Client: The target is an EexN family lipoprotein from Enterobacterales: MKKTIIISLAVFCGLLAGCDDKIHDVSYYKEHHEEAQKVSDKCKAGEITNDNCKNANEALYDLKRKEIMSQMLGRSNK
The starting nanobody is: QVQLVESGGGMVQPGGSLRLSCAASGFNFGDTPMSWVRRAPGKGPEWVSDINPDTGKGYYADSVKGRFTISRDNAKNTLYLQMNSLKPEDTALYYCVKVDEYGGTFTFSWGQGTQVTVSS

This is the structural model for those sequences.
């Protein structure tokens, strides 16, 4: 009477697949400052050793250097 | 005591090259963020370049990108700025700047500057 249809659903890796070891680029960490700091701290502790370490640390430095430049040149709220 | 002594400035023709040096003493040079800033006649200070003390990656203002190269020699406590393809608009007093951080606040120590003049 009825034909059994198997429907395959595409599994999306964004939220459920646990992309915990995904390598985020520098641009990502420039927009996620707290996460970048947490990653950097874990890298210093030896808990992370992948390319997230260099990417997070570079983003943190770039944010710091921009703040340095702003204060050096007097561009804050003055 | 902190000392920053710039040298290597001078008068050159357009298209010429100079290498600026900043001899540093009185602090831990290898761990310290350093910058080059210039001040053209009648203008306020302009950031030129800085260098990541950990990686050695240089950063540049758009006006000098591709022509200037920042570097450092930690054994000599010296910061460098190689300036190629110089233009009249590069004429300025060039300072090296030491950056200190205390509790999220930055303070700055400036050298006396070295004059660069690019003119026919």
């Amino acid at each position: 009477m009825k034909k059994t249809i198997i429907i395959s659903l595409a599994v999306f890796c964004g939220l459920l697949a646990g992309c915990d070891d995904k390598i985020h680029d520098v641009s990502y960490y420039k927009e996620h400052h707290e996460e970048a700091q947490k990653v950097s701290d874990k890298c210093k502790a030896g808990e992370i050793t992948n390319d997230n370490c260099k990417n997070a640390n570079e983003a943190l430095y770039d944010l710091k250097r921009k703040e340095i430049m702003s204060q050096m040149l007097g561009r804050s709220n003055k | 005591q902190v000392q920053l002594v710039e040298s290597g400035g001078g008068m050159v023709q357009p298209g010429g090259s100079l290498r600026l040096s900043c001899a540093a003493s009185g602090f831990n040079f290898g761990d310290t963020p350093m910058s080059w800033v210039r001040r053209a006649p009648g203008k306020g200070p302009e950031w030129v370049s800085d260098i990541n003390p950990d990686t050695g990656k240089g950063y540049y203002a758009d006006s000098v990108k591709g022509r200037f190269t920042i570097s450092r020699d930690n054994a000599k406590n010296t910061l460098y700025l190689q300036m190629n393809s110089l233009k009249p608009e590069d004429t300025a007093l060039y300072y090296c700047v030491k950056v200190d951080e205390y509790g999220g606040t930055f303070t700055f120590s400036w050298g006396q500057g070295t004059q660069v003049t690019v003119s026919s």
How does it sit?

Consultant: Along a target helix. The binder's CDR2 meets target E58, Y61 and R65, its CDR3 covers the stretch from K64 to M72, and its framework touches R65, M69, M72 and L73. All structures and binding effects here are computed, not measured. Numbering is sequential along each chain, following no antibody scheme. Each trial modifies the template, the best design so far.

Client: Verdict on binder mutations Y59→N and F108→M?

Consultant: Predicted detrimental, so the template stays. Binder Y59 in CDR2 rests against target Y61 and R65, and F108 in CDR3 against Q71 and M72. The variant has no reliable pose, so the cost of losing either ring is unclear.

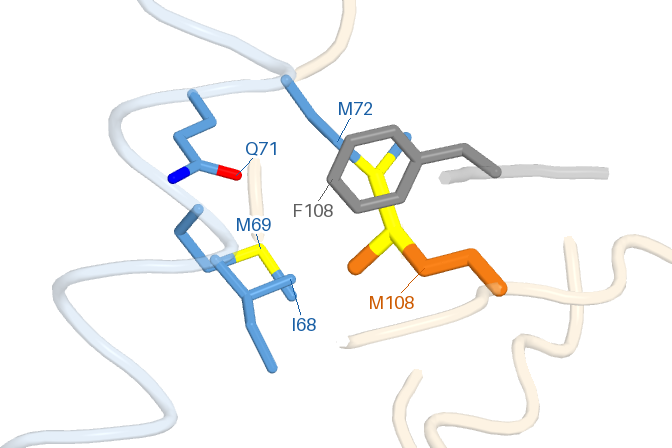
F108→M near target I68, M69, Q71 and M72, with the old side chain gray, the new one orange and target residues blue. In every panel, a dashed line is a polar contact in that particular model; some don't hold up in repeat predictions, and the text doesn't count them.

Client: Do N52→E and F106→W make this a better binder?

Consultant: No, a worse one, as modelled. Binder N52 in CDR2 contacts target Y61, while F106 in CDR3 lies across K64, E67, I68 and Q71. The larger replacements may fit poorly, but their placement is uncertain. Neither is kept.

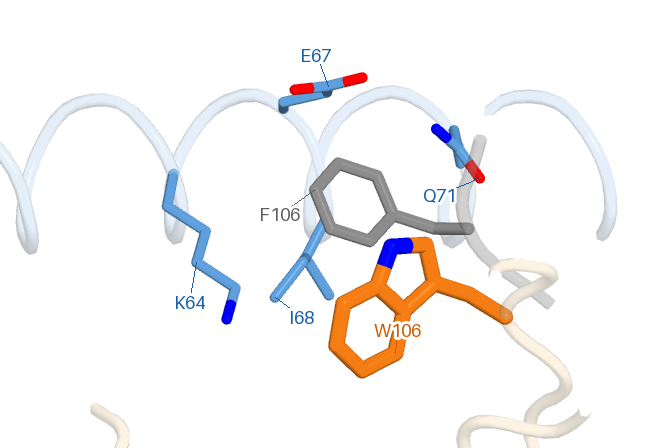
F106→W beside target K64, E67, I68 and Q71.

Client: What's the binding outcome of F106→Y?

Consultant: No meaningful shift is predicted, so F106 stays. Tyrosine keeps the same packing and the backbone hydrogen bond to target Q71, suggesting that its hydroxyl adds little.

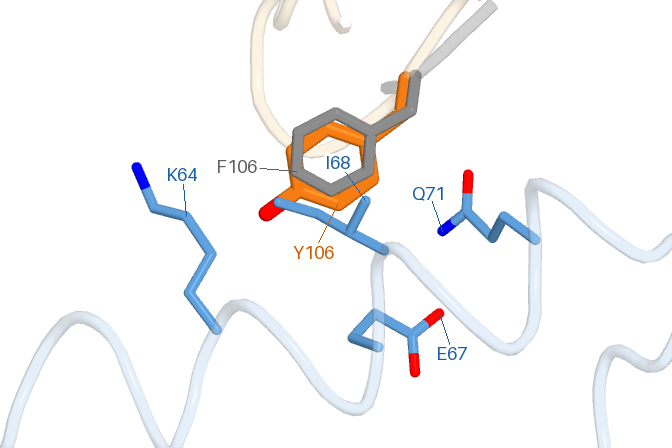
F106→Y beside target K64, E67, I68 and Q71.

Client: Is this binder improved by F106→Y with F108→Y?

Consultant: It appears not; predicted binding hardly changes. Binder Y108 adds packing against target I68 and hydrogen bonds to the backbone of I68 and M72. Those gains may only repay the cost of taking a hydroxyl out of water. The template stands.

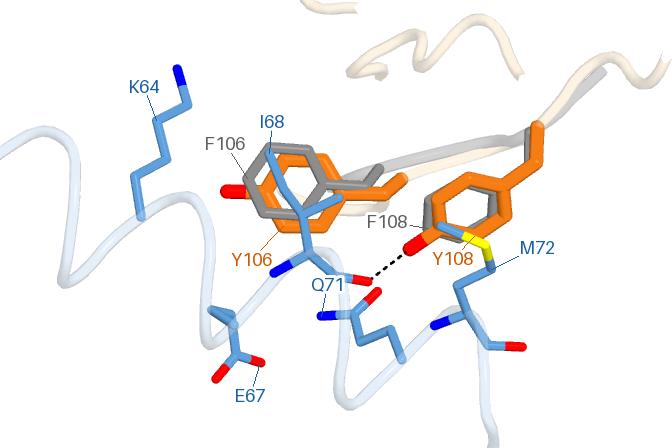
F106→Y and F108→Y with target K64, E67, I68, Q71 and M72.

Client: Verdict on P33→I and T55→S?

Consultant: Beneficial in the prediction, and both enter the template. Neither old residue touches the target steadily. Now I33 in CDR1 packs against target Y61 and I68, and S55 in CDR2 hydrogen-bonds to E58. Hydrophobic meets hydrophobic and hydroxyl meets carboxylate, so either could account for the gain.

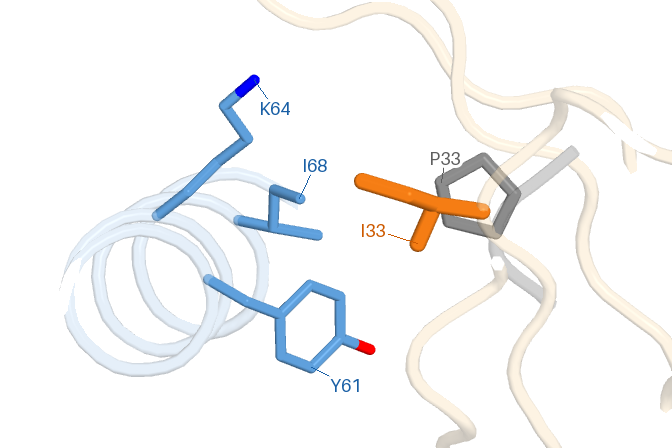
P33→I near target Y61, K64 and I68.

Client: Do P53→L and K57→R make this a better binder?

Consultant: No, a worse one is expected, and both are dropped. In CDR2, P53 touches target Y61 and K57 forms a salt bridge with E58. Arginine keeps the charge, while losing proline might loosen the loop, but without a dependable pose neither can be blamed.

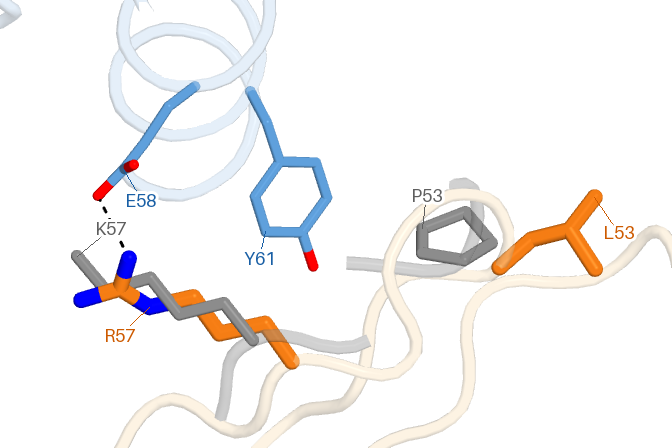
K57→R and P53→L near target E58 and Y61.

Client: What's the binding outcome of D50→Y with K57→R?

Consultant: A large predicted reduction, so the template holds. D50 in CDR2 forms a salt bridge with target R65 and a hydrogen bond with Y61. The variant cannot be placed confidently. Trading that charge for a bulky ring plausibly hurts, though R57 may contribute.

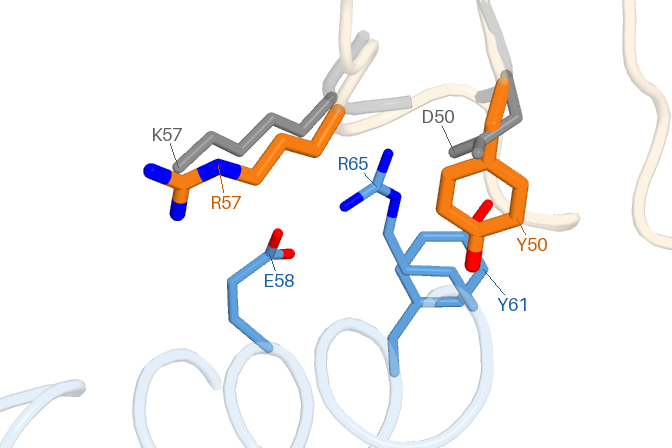
D50→Y and K57→R laid onto the earlier design's pose, with target E58, Y61 and R65.

Client: Is this binder improved by K57→Y and F106→N?

Consultant: It appears not; predicted binding worsens sharply, and neither stays. The binder gives up a charge facing target E58 and a ring spanning K64 to Q71. No clear pose emerges, but small, polar asparagine seems a poor substitute for that ring.

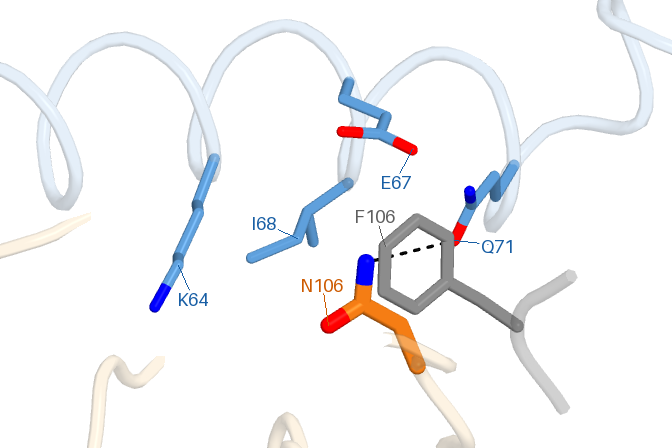
F106→N beside target K64, E67, I68 and Q71.

Client: Verdict on I51→E and F108→G?

Consultant: Beneficial, as computed, and both carry forward. E51 in CDR2 keeps the backbone hydrogen bond to target Y61. G108 only grazes M72, where phenylalanine covers I68, Q71 and M72. Binder V99 gains contact with target M72, and W110 with L73, while K57 loses its salt bridge. These contacts don't clearly explain the gain.

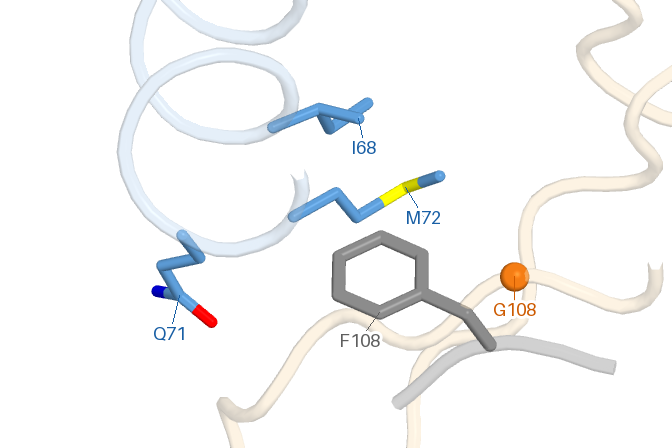
F108→G near target I68, Q71 and M72.

Client: Do N52→F and G104→T make this a better binder?

Consultant: No, a far worse one by prediction, so both are discarded. In the template, N52 hydrogen-bonds to target E58 and leans on Y61, while G104 in CDR3 brushes Q71. Phenylalanine's side chain cannot make that bond, and threonine may strain the loop, though no trustworthy pose confirms either idea.

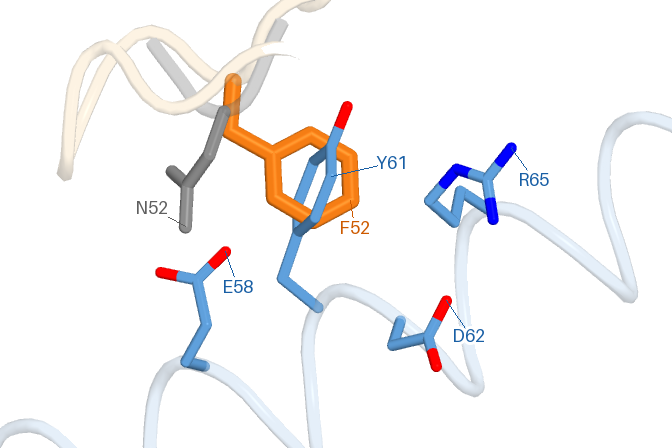
N52→F laid onto the earlier design's pose, with target E58, Y61, D62 and R65.

Client: What's the binding outcome of D50→Y with Y59→D?

Consultant: A large modelled reduction, leaving the template unchanged. Binder D50's pairing with target R65 is removed again. Y59, which hydrogen-bonds to target E58 and contacts Y61, D62 and R65, becomes an acid that E58 and D62 might repel. The pose is unresolved.

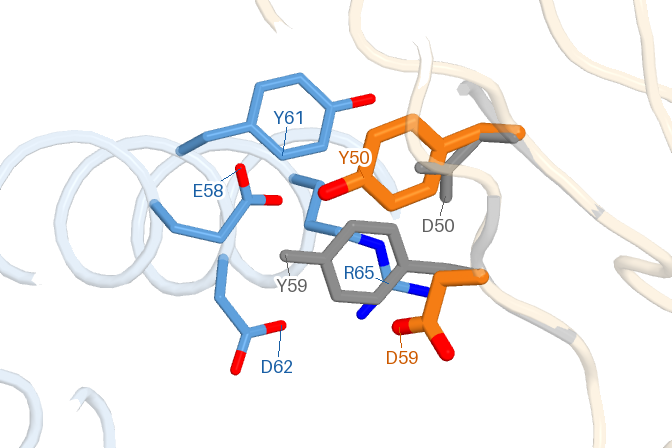
Y59→D and D50→Y laid onto the earlier design's pose, with target E58, Y61, D62 and R65.

Client: Is this binder improved by Y59→N and V99→I?

Consultant: It appears not; computed binding worsens greatly, and neither is kept. Binder N59 touches only target R65, losing E58, Y61 and D62. I99 in CDR3 keeps I68 but loses M72, and framework W110 shifts from L73 to M72. Losing tyrosine's reach is a plausible cause, though not isolated.

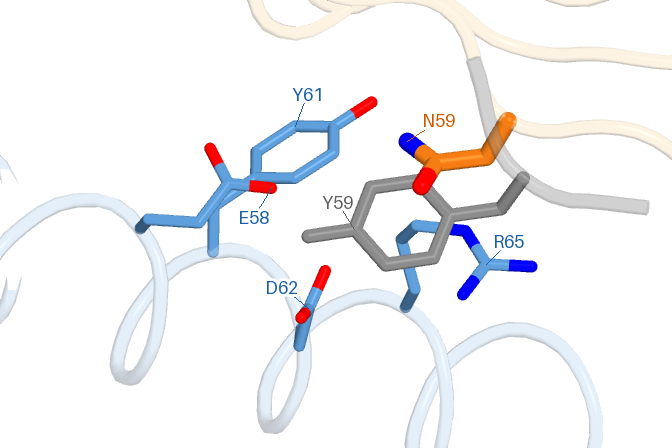
Y59→N near target E58, Y61, D62 and R65.

Client: Verdict on V99→T?

Consultant: Predicted beneficial, and it joins the template. Threonine keeps the contact with target I68, while M72 passes to binder V97. This mutation alone earns the credit. A valine-sized but more polar residue may suit the spot, although no new hydrogen bond to the target appears.

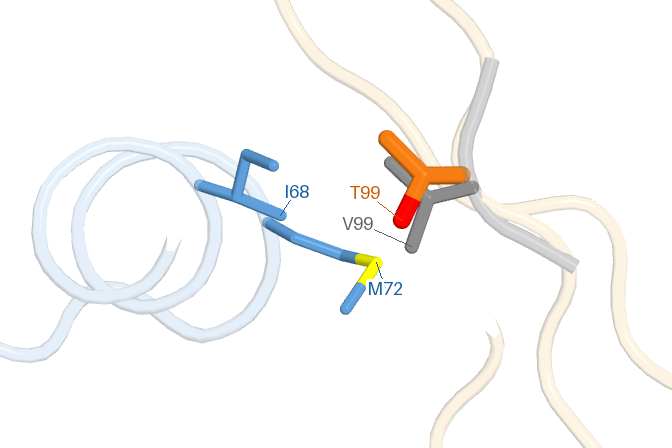
V99→T near target I68 and M72.

Client: Do K57→I and G108→F make this a better binder?

Consultant: Yes, they are predicted to, and both are adopted. Binder I57 lies against target E58, as lysine does in the template. The restored F108 covers I68, Q71 and M72, and W110 regains M72, although binder I33, P53 and G104 each lose contact with a target residue. Fuller hydrophobic packing may help, but the mutations' effects cannot be separated.

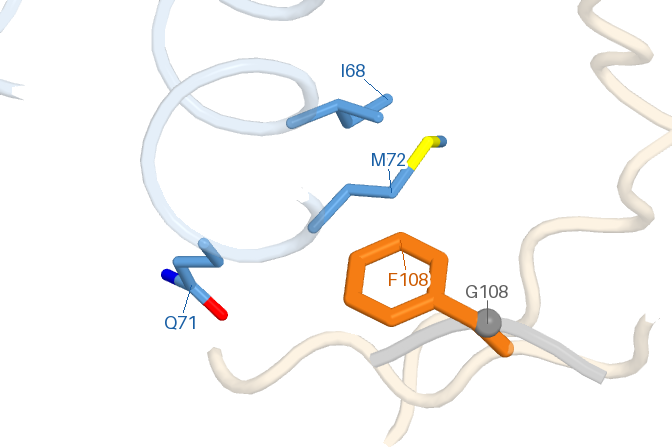
G108→F near target I68, Q71 and M72.

Client: What's the binding outcome of S55→R and F106→E?

Consultant: A steep predicted reduction, so neither is retained. Binder S55 hydrogen-bonds to target E58, where arginine may be too long. E106 would replace a ring with negative charge beside target E67 and hydrophobic I68. Both explanations are tentative without a reliable pose.

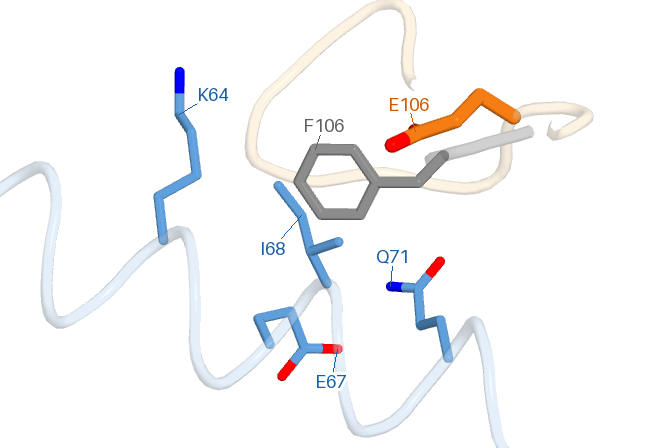
F106→E laid onto the earlier design's pose, with target K64, E67, I68 and Q71.

Client: Is this binder improved by E51→F?

Consultant: It appears not; modelled binding worsens greatly, so E51 stays. The backbone hydrogen bond to target Y61 survives, and only binder N52's packing against E58 disappears. That hardly explains the drop; the ring may disturb CDR2 indirectly.

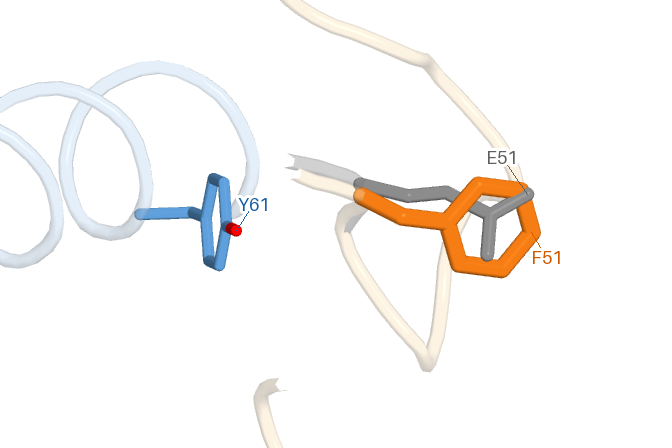
E51→F near target Y61.

Client: Which design comes out best overall?

Consultant: The one carrying P33→I, I51→E, T55→S, K57→I and V99→T, predicted to bind far better than the start, with a confidently modelled interface: QVQLVESGGGMVQPGGSLRLSCAASGFNFGDTIMSWVRRAPGKGPEWVSDENPDSGIGYYADSVKGRFTISRDNAKNTLYLQMNSLKPEDTALYYCVKTDEYGGTFTFSWGQGTQVTVSS

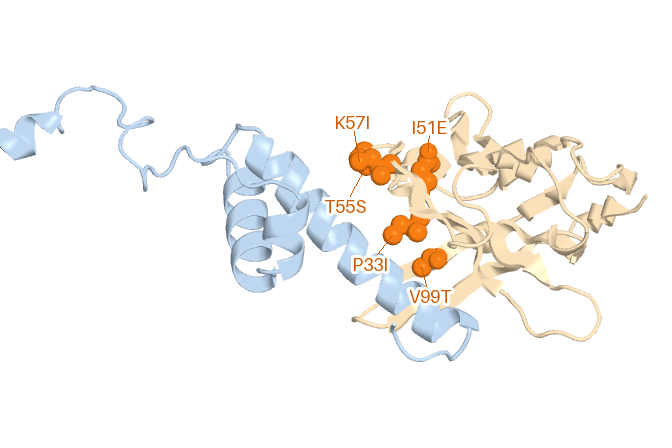
The whole final complex, with the target pale blue, the binder pale orange and side chains that differ from the start as orange spheres.

Client: What does this target want from a binder?

Consultant: Around target E58, Y61 and R65, the predictions favor a polar network from the binder: acidic D50, small hydrogen-bonding N52 and S55, and aromatic Y59. Position 57 needs no positive charge, while binder E101 pairs with target K64.

Around target I68 to L73, they favor hydrophobic cover from binder I33, V97, F108 and framework P45, W47 and W110, with compact threonine at 99. Phenylalanine and tyrosine serve about equally at 106 and 108, and 108 even tolerates glycine alongside E51.

They disfavor phenylalanine at 51. On the weaker evidence of paired mutations, they also disfavor rings at 50 or 52, and asparagine or acids replacing the rings at 59 or 106.